The target is a peptidyl-prolyl cis-trans isomerase from Chloroflexota.

Target sequence: MVIDPAKKYVATFHTDVGDFQVELFAAQAPQTVNNFVFLAREGFYNNTTFHRVIRDFMAQGGDPTGTGTGGPGYKFADERGALSLKHDRAGILSMANAGANTNGSQFFITFGPTPHLNGKHGVFGVVTSGMDVVQSIRERDPGRAREPGTGISSIEITEQ

Starting minibinder sequence: MTAIFDGVEVRVKVERVSDNDGRYLELKLHFDLRSLETGEVEDVDMVIPVDADSEPDSIAREIEIIAAELAEQFAAKLRRQ

In silico complex, binder last:
């Protein structure tokens, strides 16, 4: 484990459309936050994109291939604390998956409440600054797009 | 759907996982891959969240792109053997 769950962790996303900050729920979702922080510090998310972005729903990223098929080469179990948190507003950071206990590297950020995802996707953070930047991430339908999505240059982790 | 990419036959089963209260749902995708050269097989599961109002043609194209990428990965894996 590379985090201390008793500490506050903030992720700063450096993107093509600006910066935004996400508070990570290290106390409630320590395993999920640990995976995210580990990957971010290793540069795994550097030069990735928001490859799937649905207007008024969510922006999905964290796949180095940009295709929706990528991950870190491992999967980890759903964390009870993460699953108990709700997709109840815009700016929720949550894990994408392929069903139960298939967490990898992909995540999404909500543009509004998505309660149908509650209990199915582990919530592990919330946007605390720069929601206007998140809202400016351009829509990208992978079935129609011919260009890469909005770029993520890096994700910087600050411990507090 | 059934399609062939890079000598790999891909069959896709799609299950809609609806909720009772929302316009949003998830699609569970099950990909069966079979090498036409070797007969080797692989199964891949995936879940994608969708807007209930999403265009069927766009979703179908997205699934085709995923299938082609999985087939390429599988073919490359077999070439290393």
């Amino acid at each position: 484990m590379v985090i201390d769950p008793a500490k506050k962790y903030v992720a700063t996303f450096h993107t093509d459309v600006g910066d935004f900050q996400v508070e990570l729920f290290a106390a409630q979702a320590p395993q999920t936050v640990n995976n995210f922080v580990f990957l971010a510090r290793e540069g795994f998310y550097n030069n990735t994109t928001f490859h799937r972005v649905i207007r008024d729903f969510m922006a999905q990223g964290g796949d180095p291939t940009g295709t929706g098929t990528g991950g870190p080469g491992y999967k980890f179990a759903d964390e009870r604390g993460a699953l108990s948190l709700k997709h109840d507003r815009a700016g929720i950071l949550s894990m994408a998956n392929a069903g139960a206990n298939t967490n990898g590297s992909q995540f999404f950020i909500t543009f509004g409440p998505t309660p149908h995802l509650n209990g199915k996707h582990g919530v592990f953070g919330v946007v605390t600054s720069g929601m206007d930047v998140v809202q400016s991430i351009r829509e990208r339908d992978p079935g129609r797009a011919r260009e890469p999505g909005t770029g993520i240059s890096s994700i910087e982790i600050t411990e507090q | 759907m059934t399609a062939i990419f890079d000598g790999v036959e891909v069959r896709v089963k799609v299950e809609r996982v609806s909720d009772n209260d929302g316009r949003y749902l998830e699609l569970k995708l099950h990909f069966d891959l079979r090498s036409l050269e070797t007969g080797e097989v692989e199964d891949v599961d995936m879940v994608i969240p969708v807007d209930a109002d999403s265009e069927p043609d766009s979703i179908a194209r997205e699934i085709e792109i995923i299938a082609a990428e999985l087939a390429e990965q599988f073919a490359a894996k077999l070439r290393r053997q």

All structures and binding effects described here are computed in silico rather than measured.

Round 1 introduces D51R in the binder's fourth strand and E55H in the following loop, and predicted affinity increases sharply. The starting design has no reliable placement on the target, whereas the variant docks with Arg51 against target Ile54. His55 makes no lasting contact. Removing negative charge and adding the long arginine side chain may both contribute, but their effects are not separated. This variant becomes the reference, the best design so far, on which further mutations are made.

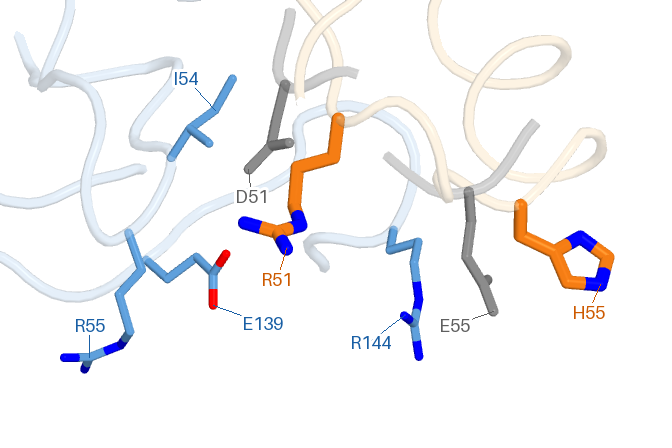
D51R and E55H, with old side chains in gray, new ones in orange, and target Ile54, Arg55, Glu139 and Arg144 in blue. Only one of the repeated predictions is pictured each time, with dashes for its possible hydrogen bonds; the text follows the consensus of the predictions, so the two can differ.

Round 2 places I65Y and I66T in the binder's helix. The pair underperforms the reference in silico by a wide margin and is dropped. In the reference, Ile65 grazes target Pro142 and Ile66 rests on target Thr69; the variant cannot be placed with confidence. Either the bulk of tyrosine or the shorter, more polar threonine could spoil the fit of the helix.

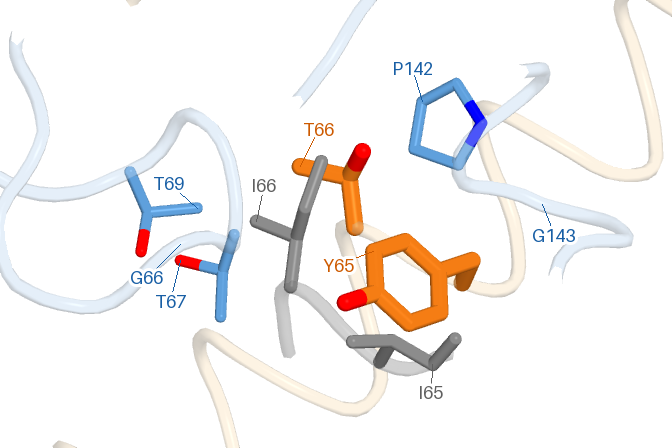
I65Y and I66T near target Thr67, Thr69, Pro142 and Gly143.

Round 3 combines the loop mutation D19N with the helix mutation E62A. Predicted affinity is much lower, and the reference stands. Binder Asp19 hydrogen-bonds to target His116, while Glu62 forms a salt bridge with target Arg52 and lies against Pro142, close to the like-charged Asp141. With both binder carboxylates gone, no dependable pose remains. Loss of the salt bridge is a plausible cause, although D19N may share the responsibility.

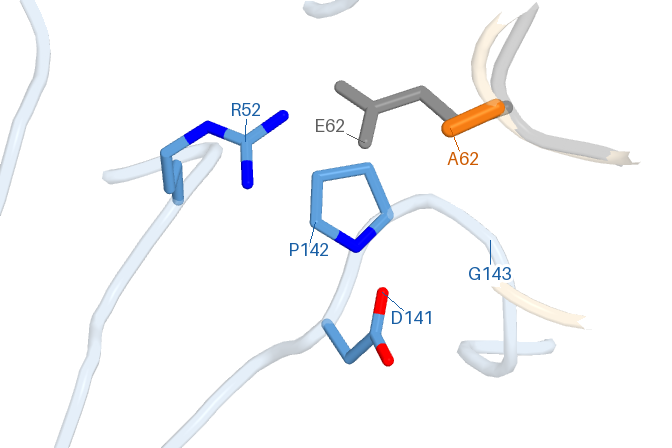
E62A overlaid on the reference pose, with target Arg52, Asp141, Pro142 and Gly143.

In round 4, R51N and I66L together are expected to hurt binding severely, and neither is kept. Arg51 on the strand and Ile66 on the helix touch target Ile54 and Thr69, respectively, and the variant has no well-defined binding mode. Asparagine may be too short to cover Ile54, and leucine branches differently from isoleucine, so either could loosen the packing.

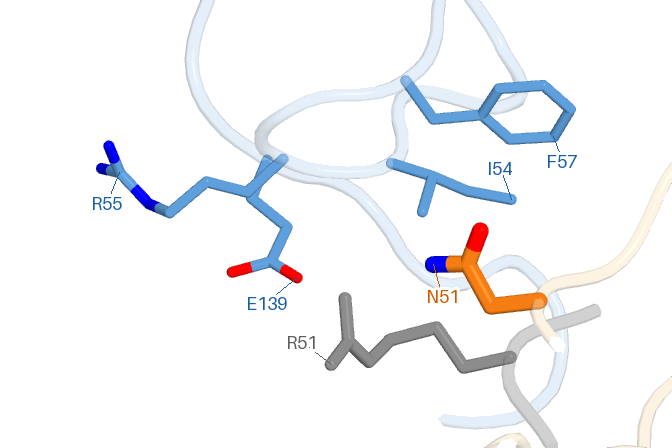
R51N beside target Ile54, Arg55, Phe57 and Glu139.

Round 5 tests V50E alone, in the fourth strand. Predicted affinity decreases steeply, so the reference is unchanged. Val50 only brushes target Arg52 and Ile54, yet replacing it leaves the binder without a credible placement. A glutamate near an arginine might seem favorable, and these light contacts do not explain the result.

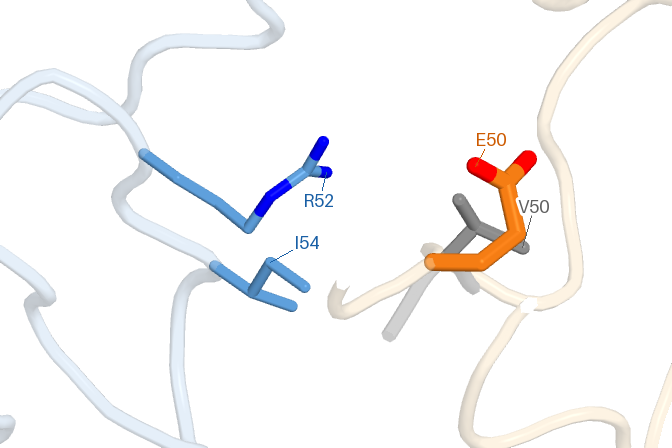
V50E overlaid on the reference pose, with target Arg52 and Ile54.

Round 6 alters the helix with S58E and E62V. The variant strongly underperforms in silico and is set aside. Ser58 hydrogen-bonds to target Asp141 and leans on Arg144, and Glu62 pairs with target Arg52; after mutation, the docking is uncertain. Valine cannot make the salt bridge, and a glutamate at binder position 58 may be repelled by Asp141.

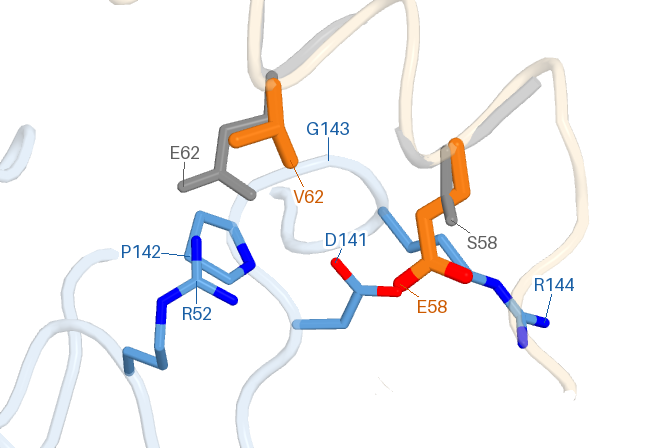
S58E and E62V overlaid on the reference pose, with target Arg52, Asp141, Pro142 and Arg144.

Round 7 makes the single helix mutation L70A, and predicted affinity is far lower. Leu70 sits against target Thr69, and trimming it to a methyl group is enough to lose a reliable pose. The leucine probably supplies needed nonpolar contact with this target loop, though it may also support the binder's own fold. It stays in the reference.

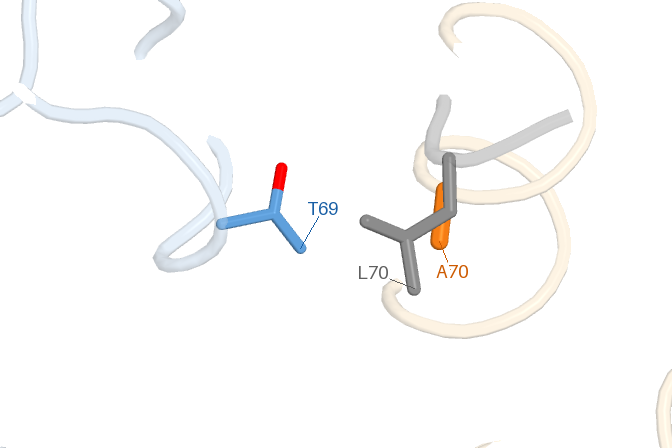
L70A opposite target Thr69.

Round 8 pairs L25A in the third strand with E69A in the helix. Predicted affinity decreases, and the pair is not retained. Binder position 25 has no stable target contact in either form. Glu69 touches target Thr67 and Thr69, whereas Ala69 reaches only Thr67. Elsewhere, binder Tyr24 trades target Ile54 for His116, Met46 leaves target Gly68, and Glu62 gains packing against target Arg52 as Ile48 loses it. The shifts could reflect the smaller helix contact or altered packing within the binder.

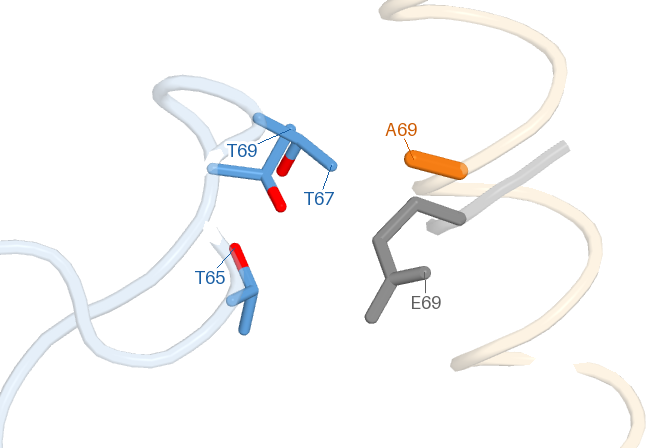
E69A with target Thr65, Thr67 and Thr69.

In round 9, D19N returns alongside E62H, a combination expected to hurt binding greatly. The reference uses these positions to hydrogen-bond with target His116 and pair with target Arg52, while the variant finds no convincing pose. Histidine is polar but mostly neutral, so it is unlikely to replace a carboxylate beside arginine. Both mutations are discarded.

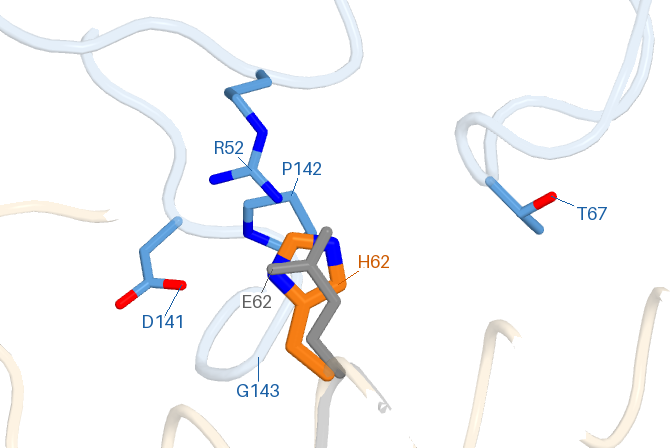
E62H overlaid on the reference pose, with target Arg52, Thr67, Asp141 and Pro142.

Round 10 brings M46A to the fourth strand and Q73Y to the helix. Predicted affinity is much lower, and neither carries forward. Met46 lies across target Gly68 and Thr69, and Gln73 hydrogen-bonds to the same threonine. The variant's position on the target is unresolved. Alanine would give up the methionine's reach, and a rigid tyrosine may not reproduce the glutamine's hydrogen bond.

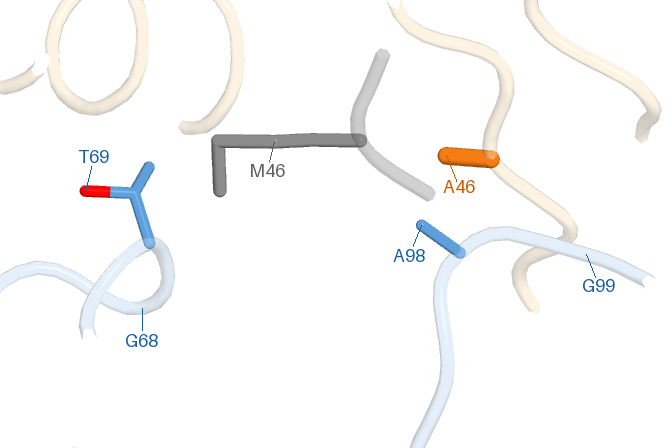
M46A near target Gly68, Thr69, Ala98 and Gly99.

Round 11 couples A3L in the first strand with V50E. This variant also underperforms heavily in silico and is dropped. Ala3 has no persistent contact with the target, and Val50 only skims target Arg52 and Ile54. As with V50E alone, no trustworthy pose emerges, so the added leucine offers no evident compensation.

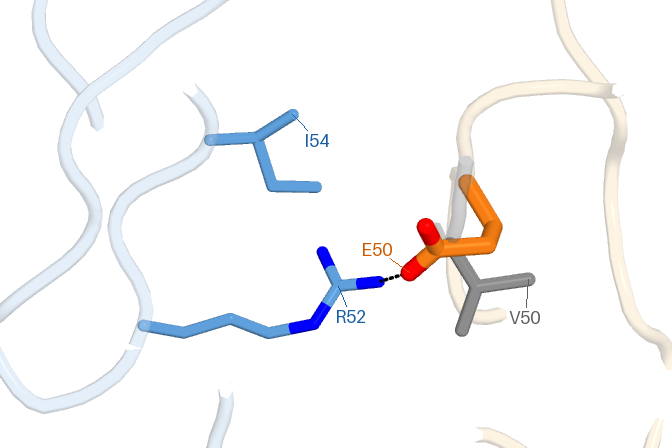
V50E beside target Arg52 and Ile54.

Round 12 changes the helix through E62H, I65M and E69D. Predicted affinity decreases sharply, leaving the reference in place. The original residues provide the salt bridge to target Arg52, a light touch on Pro142, and packing against Thr67 and Thr69, respectively. The variant does not dock reliably, like every earlier one lacking binder Glu62. That pattern suggests the charge matters, although Glu62 is never mutated alone.

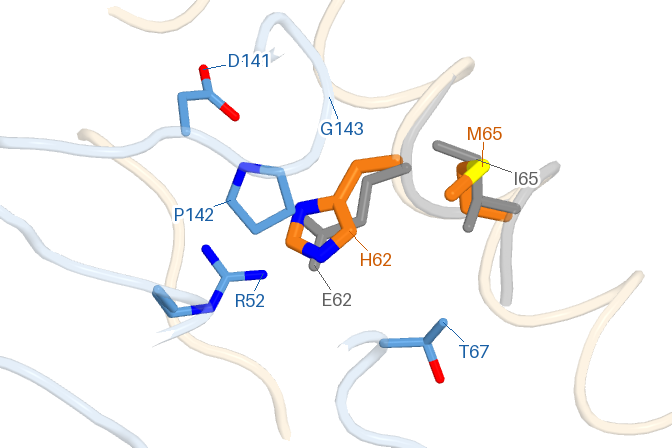
E62H and I65M overlaid on the reference pose, with target Arg52, Thr67, Asp141 and Pro142.

Round 13 introduces Y24F in the third strand and L70K in the helix, which together are expected to hurt binding substantially. Tyr24 contacts target Ile54 and Phe57 and hydrogen-bonds to the Asp56 backbone, while Leu70 meets target Thr69. The variant lacks a settled pose and is not kept. Phenylalanine removes the hydroxyl, but given the result of L70A, replacing the nonpolar leucine with a charged lysine could be sufficient.

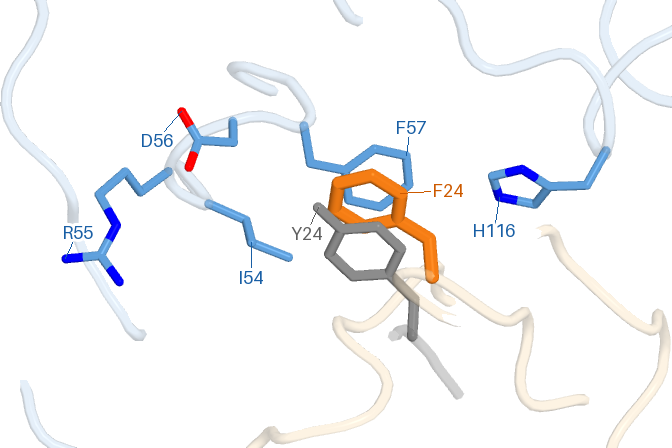
Y24F among target Ile54, Asp56, Phe57 and His116.

Round 14 makes the single loop mutation H55D, and predicted affinity increases. His55 has no steady partner, whereas Asp55 forms a salt bridge with target Arg144. This appears to outweigh binder Tyr24 losing its contacts with target Ile54 and the Asp56 backbone. The starting design also has an acid here, Glu55, so the benefit may depend on side-chain length or on having Arg51 in the binder. H55D joins the reference.

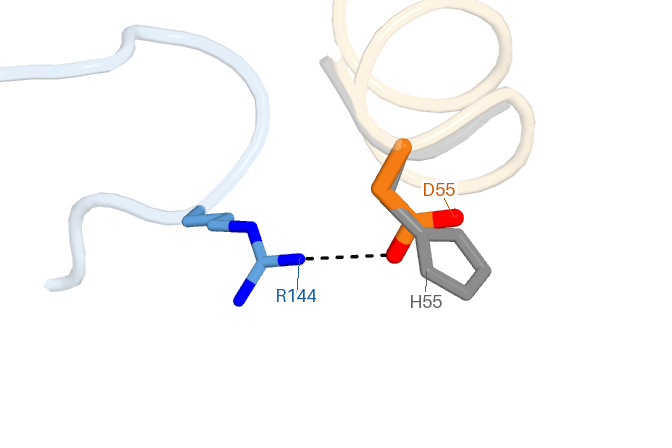
H55D with target Arg144.

Round 15 combines D19N with M46Q and I48L in the fourth strand. The variant underperforms in silico and is not adopted. Asn19 still touches target His116 but loses the hydrogen bond. Gln46 only grazes target Gly68, Thr69 and Ala98, and Leu48 preserves contact with target Arg52. Binder Pro49 also separates from target Arg52 and Ile54, and Arg51 loses a salt bridge that it makes with target Glu139 in the reference. New contacts from binder Tyr24 and Glu26 apparently do not compensate.

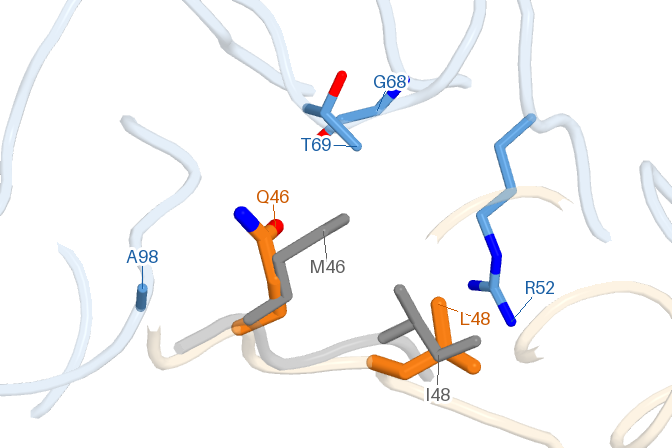
M46Q and I48L near target Arg52, Gly68, Thr69 and Ala98.

With D19T and M46K in round 16, predicted affinity is far lower, and the reference holds. Thr19 stays against target His116 without the hydrogen bond, and Lys46 keeps target Thr69 but loses Gly68. Binder Pro49 and Arg51 shed the same contacts as in round 15. Alanine, glutamine and lysine at position 46 all accompany poorer predictions, suggesting that this target loop prefers a long, nonpolar side chain.

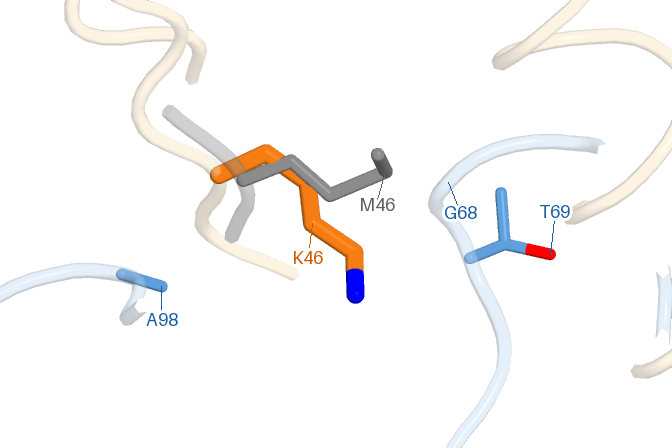
M46K near target Gly68, Thr69 and Ala98.

Round 17 mutates neighbors in the fourth strand, P49L and V50E. The pair outperforms the reference in silico and is carried forward. Leu49 retains proline's backbone hydrogen bond to target Arg52 and its contact with Phe57, while exchanging packing on Arg52 and Ile54 for Leu117 and His121. Binder Glu50 now forms a salt bridge with target Arg52, as does binder Glu26 with target Lys120. Against these gains, Arg51 loses its bonds to target Glu139 and the Arg55 backbone, and Ile66 loosens from target Thr69.

The contrast with rounds 5 and 11 shows that the effect of V50E depends on its surroundings. Replacing the rigid proline may let the strand orient the glutamate while leucine fills a largely hydrophobic pocket. However, P49L is not tested alone, and Asp55 is also new to the binder since those rounds.

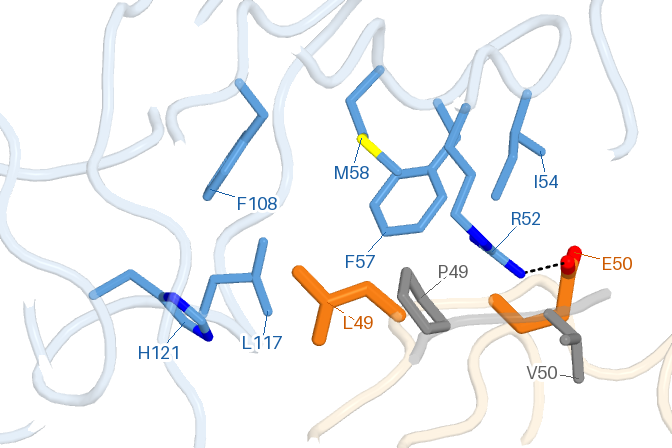
P49L and V50E with target Arg52, Ile54, Phe57, Leu117 and His121.

Round 18 applies D19T in the loop with I66M and E69A in the helix. Predicted affinity is higher, and all three are kept. Met66 rests on target Thr69, which Ile66 now scarcely reaches. Ala69 keeps only target Thr67, and binder Ile65 gains contact with that residue. Thr19 touches target His116 as Asp19 does, with no hydrogen bond left to lose in this reference. D19T and E69A each appear earlier in poorer variants, so methionine's reach is a plausible source of the gain, but no variant isolates it.

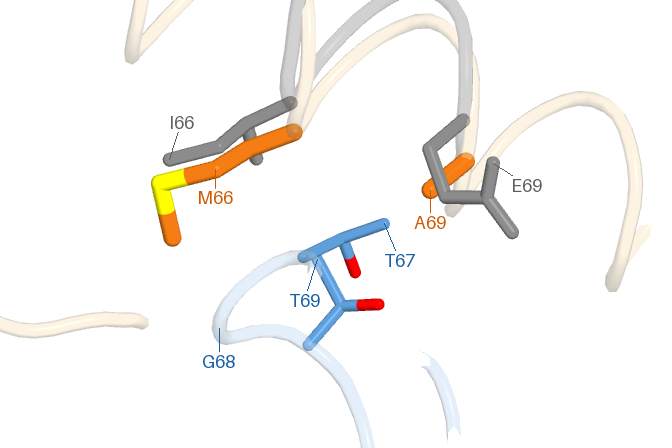
I66M and E69A beside target Thr67, Gly68 and Thr69.

The round 18 variant is the best design overall, with a confidently modelled interface and much higher predicted affinity than the start. It carries D19T, P49L, V50E, D51R, E55D (by way of histidine), I66M and E69A.

Final sequence: MTAIFDGVEVRVKVERVSTNDGRYLELKLHFDLRSLETGEVEDVDMVILERADSDPDSIAREIEIMAAALAEQFAAKLRRQ

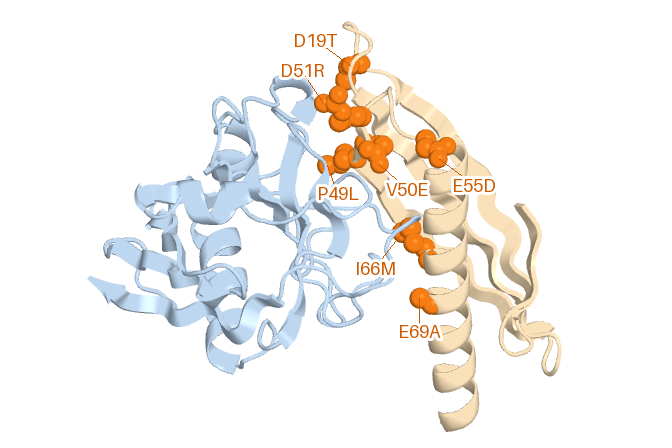
The final complex, with the target in pale blue, the binder in pale orange, and side chains that differ from the start as orange spheres.

For this target, the predictions favor a binder that engages Arg52 with both charge and backbone. Binder Glu50 and Glu62 supply salt bridges, while Leu49 makes the backbone hydrogen bond and places a hydrophobic side chain against target Phe57, Leu117 and His121. Nearby, the long Arg51 covers target Ile54 and Phe57, the aromatic Tyr24 meets target Phe57 and His116, and a small polar residue at position 19 also touches His116.

The target's Thr67 to Thr69 loop is best matched in silico by mostly nonpolar side chains, namely binder Met46, Ile65, Met66, Ala69 and Leu70, with a hydrogen bond from Gln73. The target's Asp141 to Arg144 loop takes polar partners, with hydrogen bonds from binder Ser58 and Arg61. Aspartate at binder position 55 is also expected to help, although its salt bridge is not among the final design's clear contacts.

The predictions argue against shortening Leu70 and, on the weaker evidence of combined mutations, against removing the charge of Glu62, shortening Arg51, or making position 46 small or polar. Glutamate at position 50 is favored only in designs that also carry Leu49 and Asp55, so a nearby opposite charge on the target is not enough to expect a gain.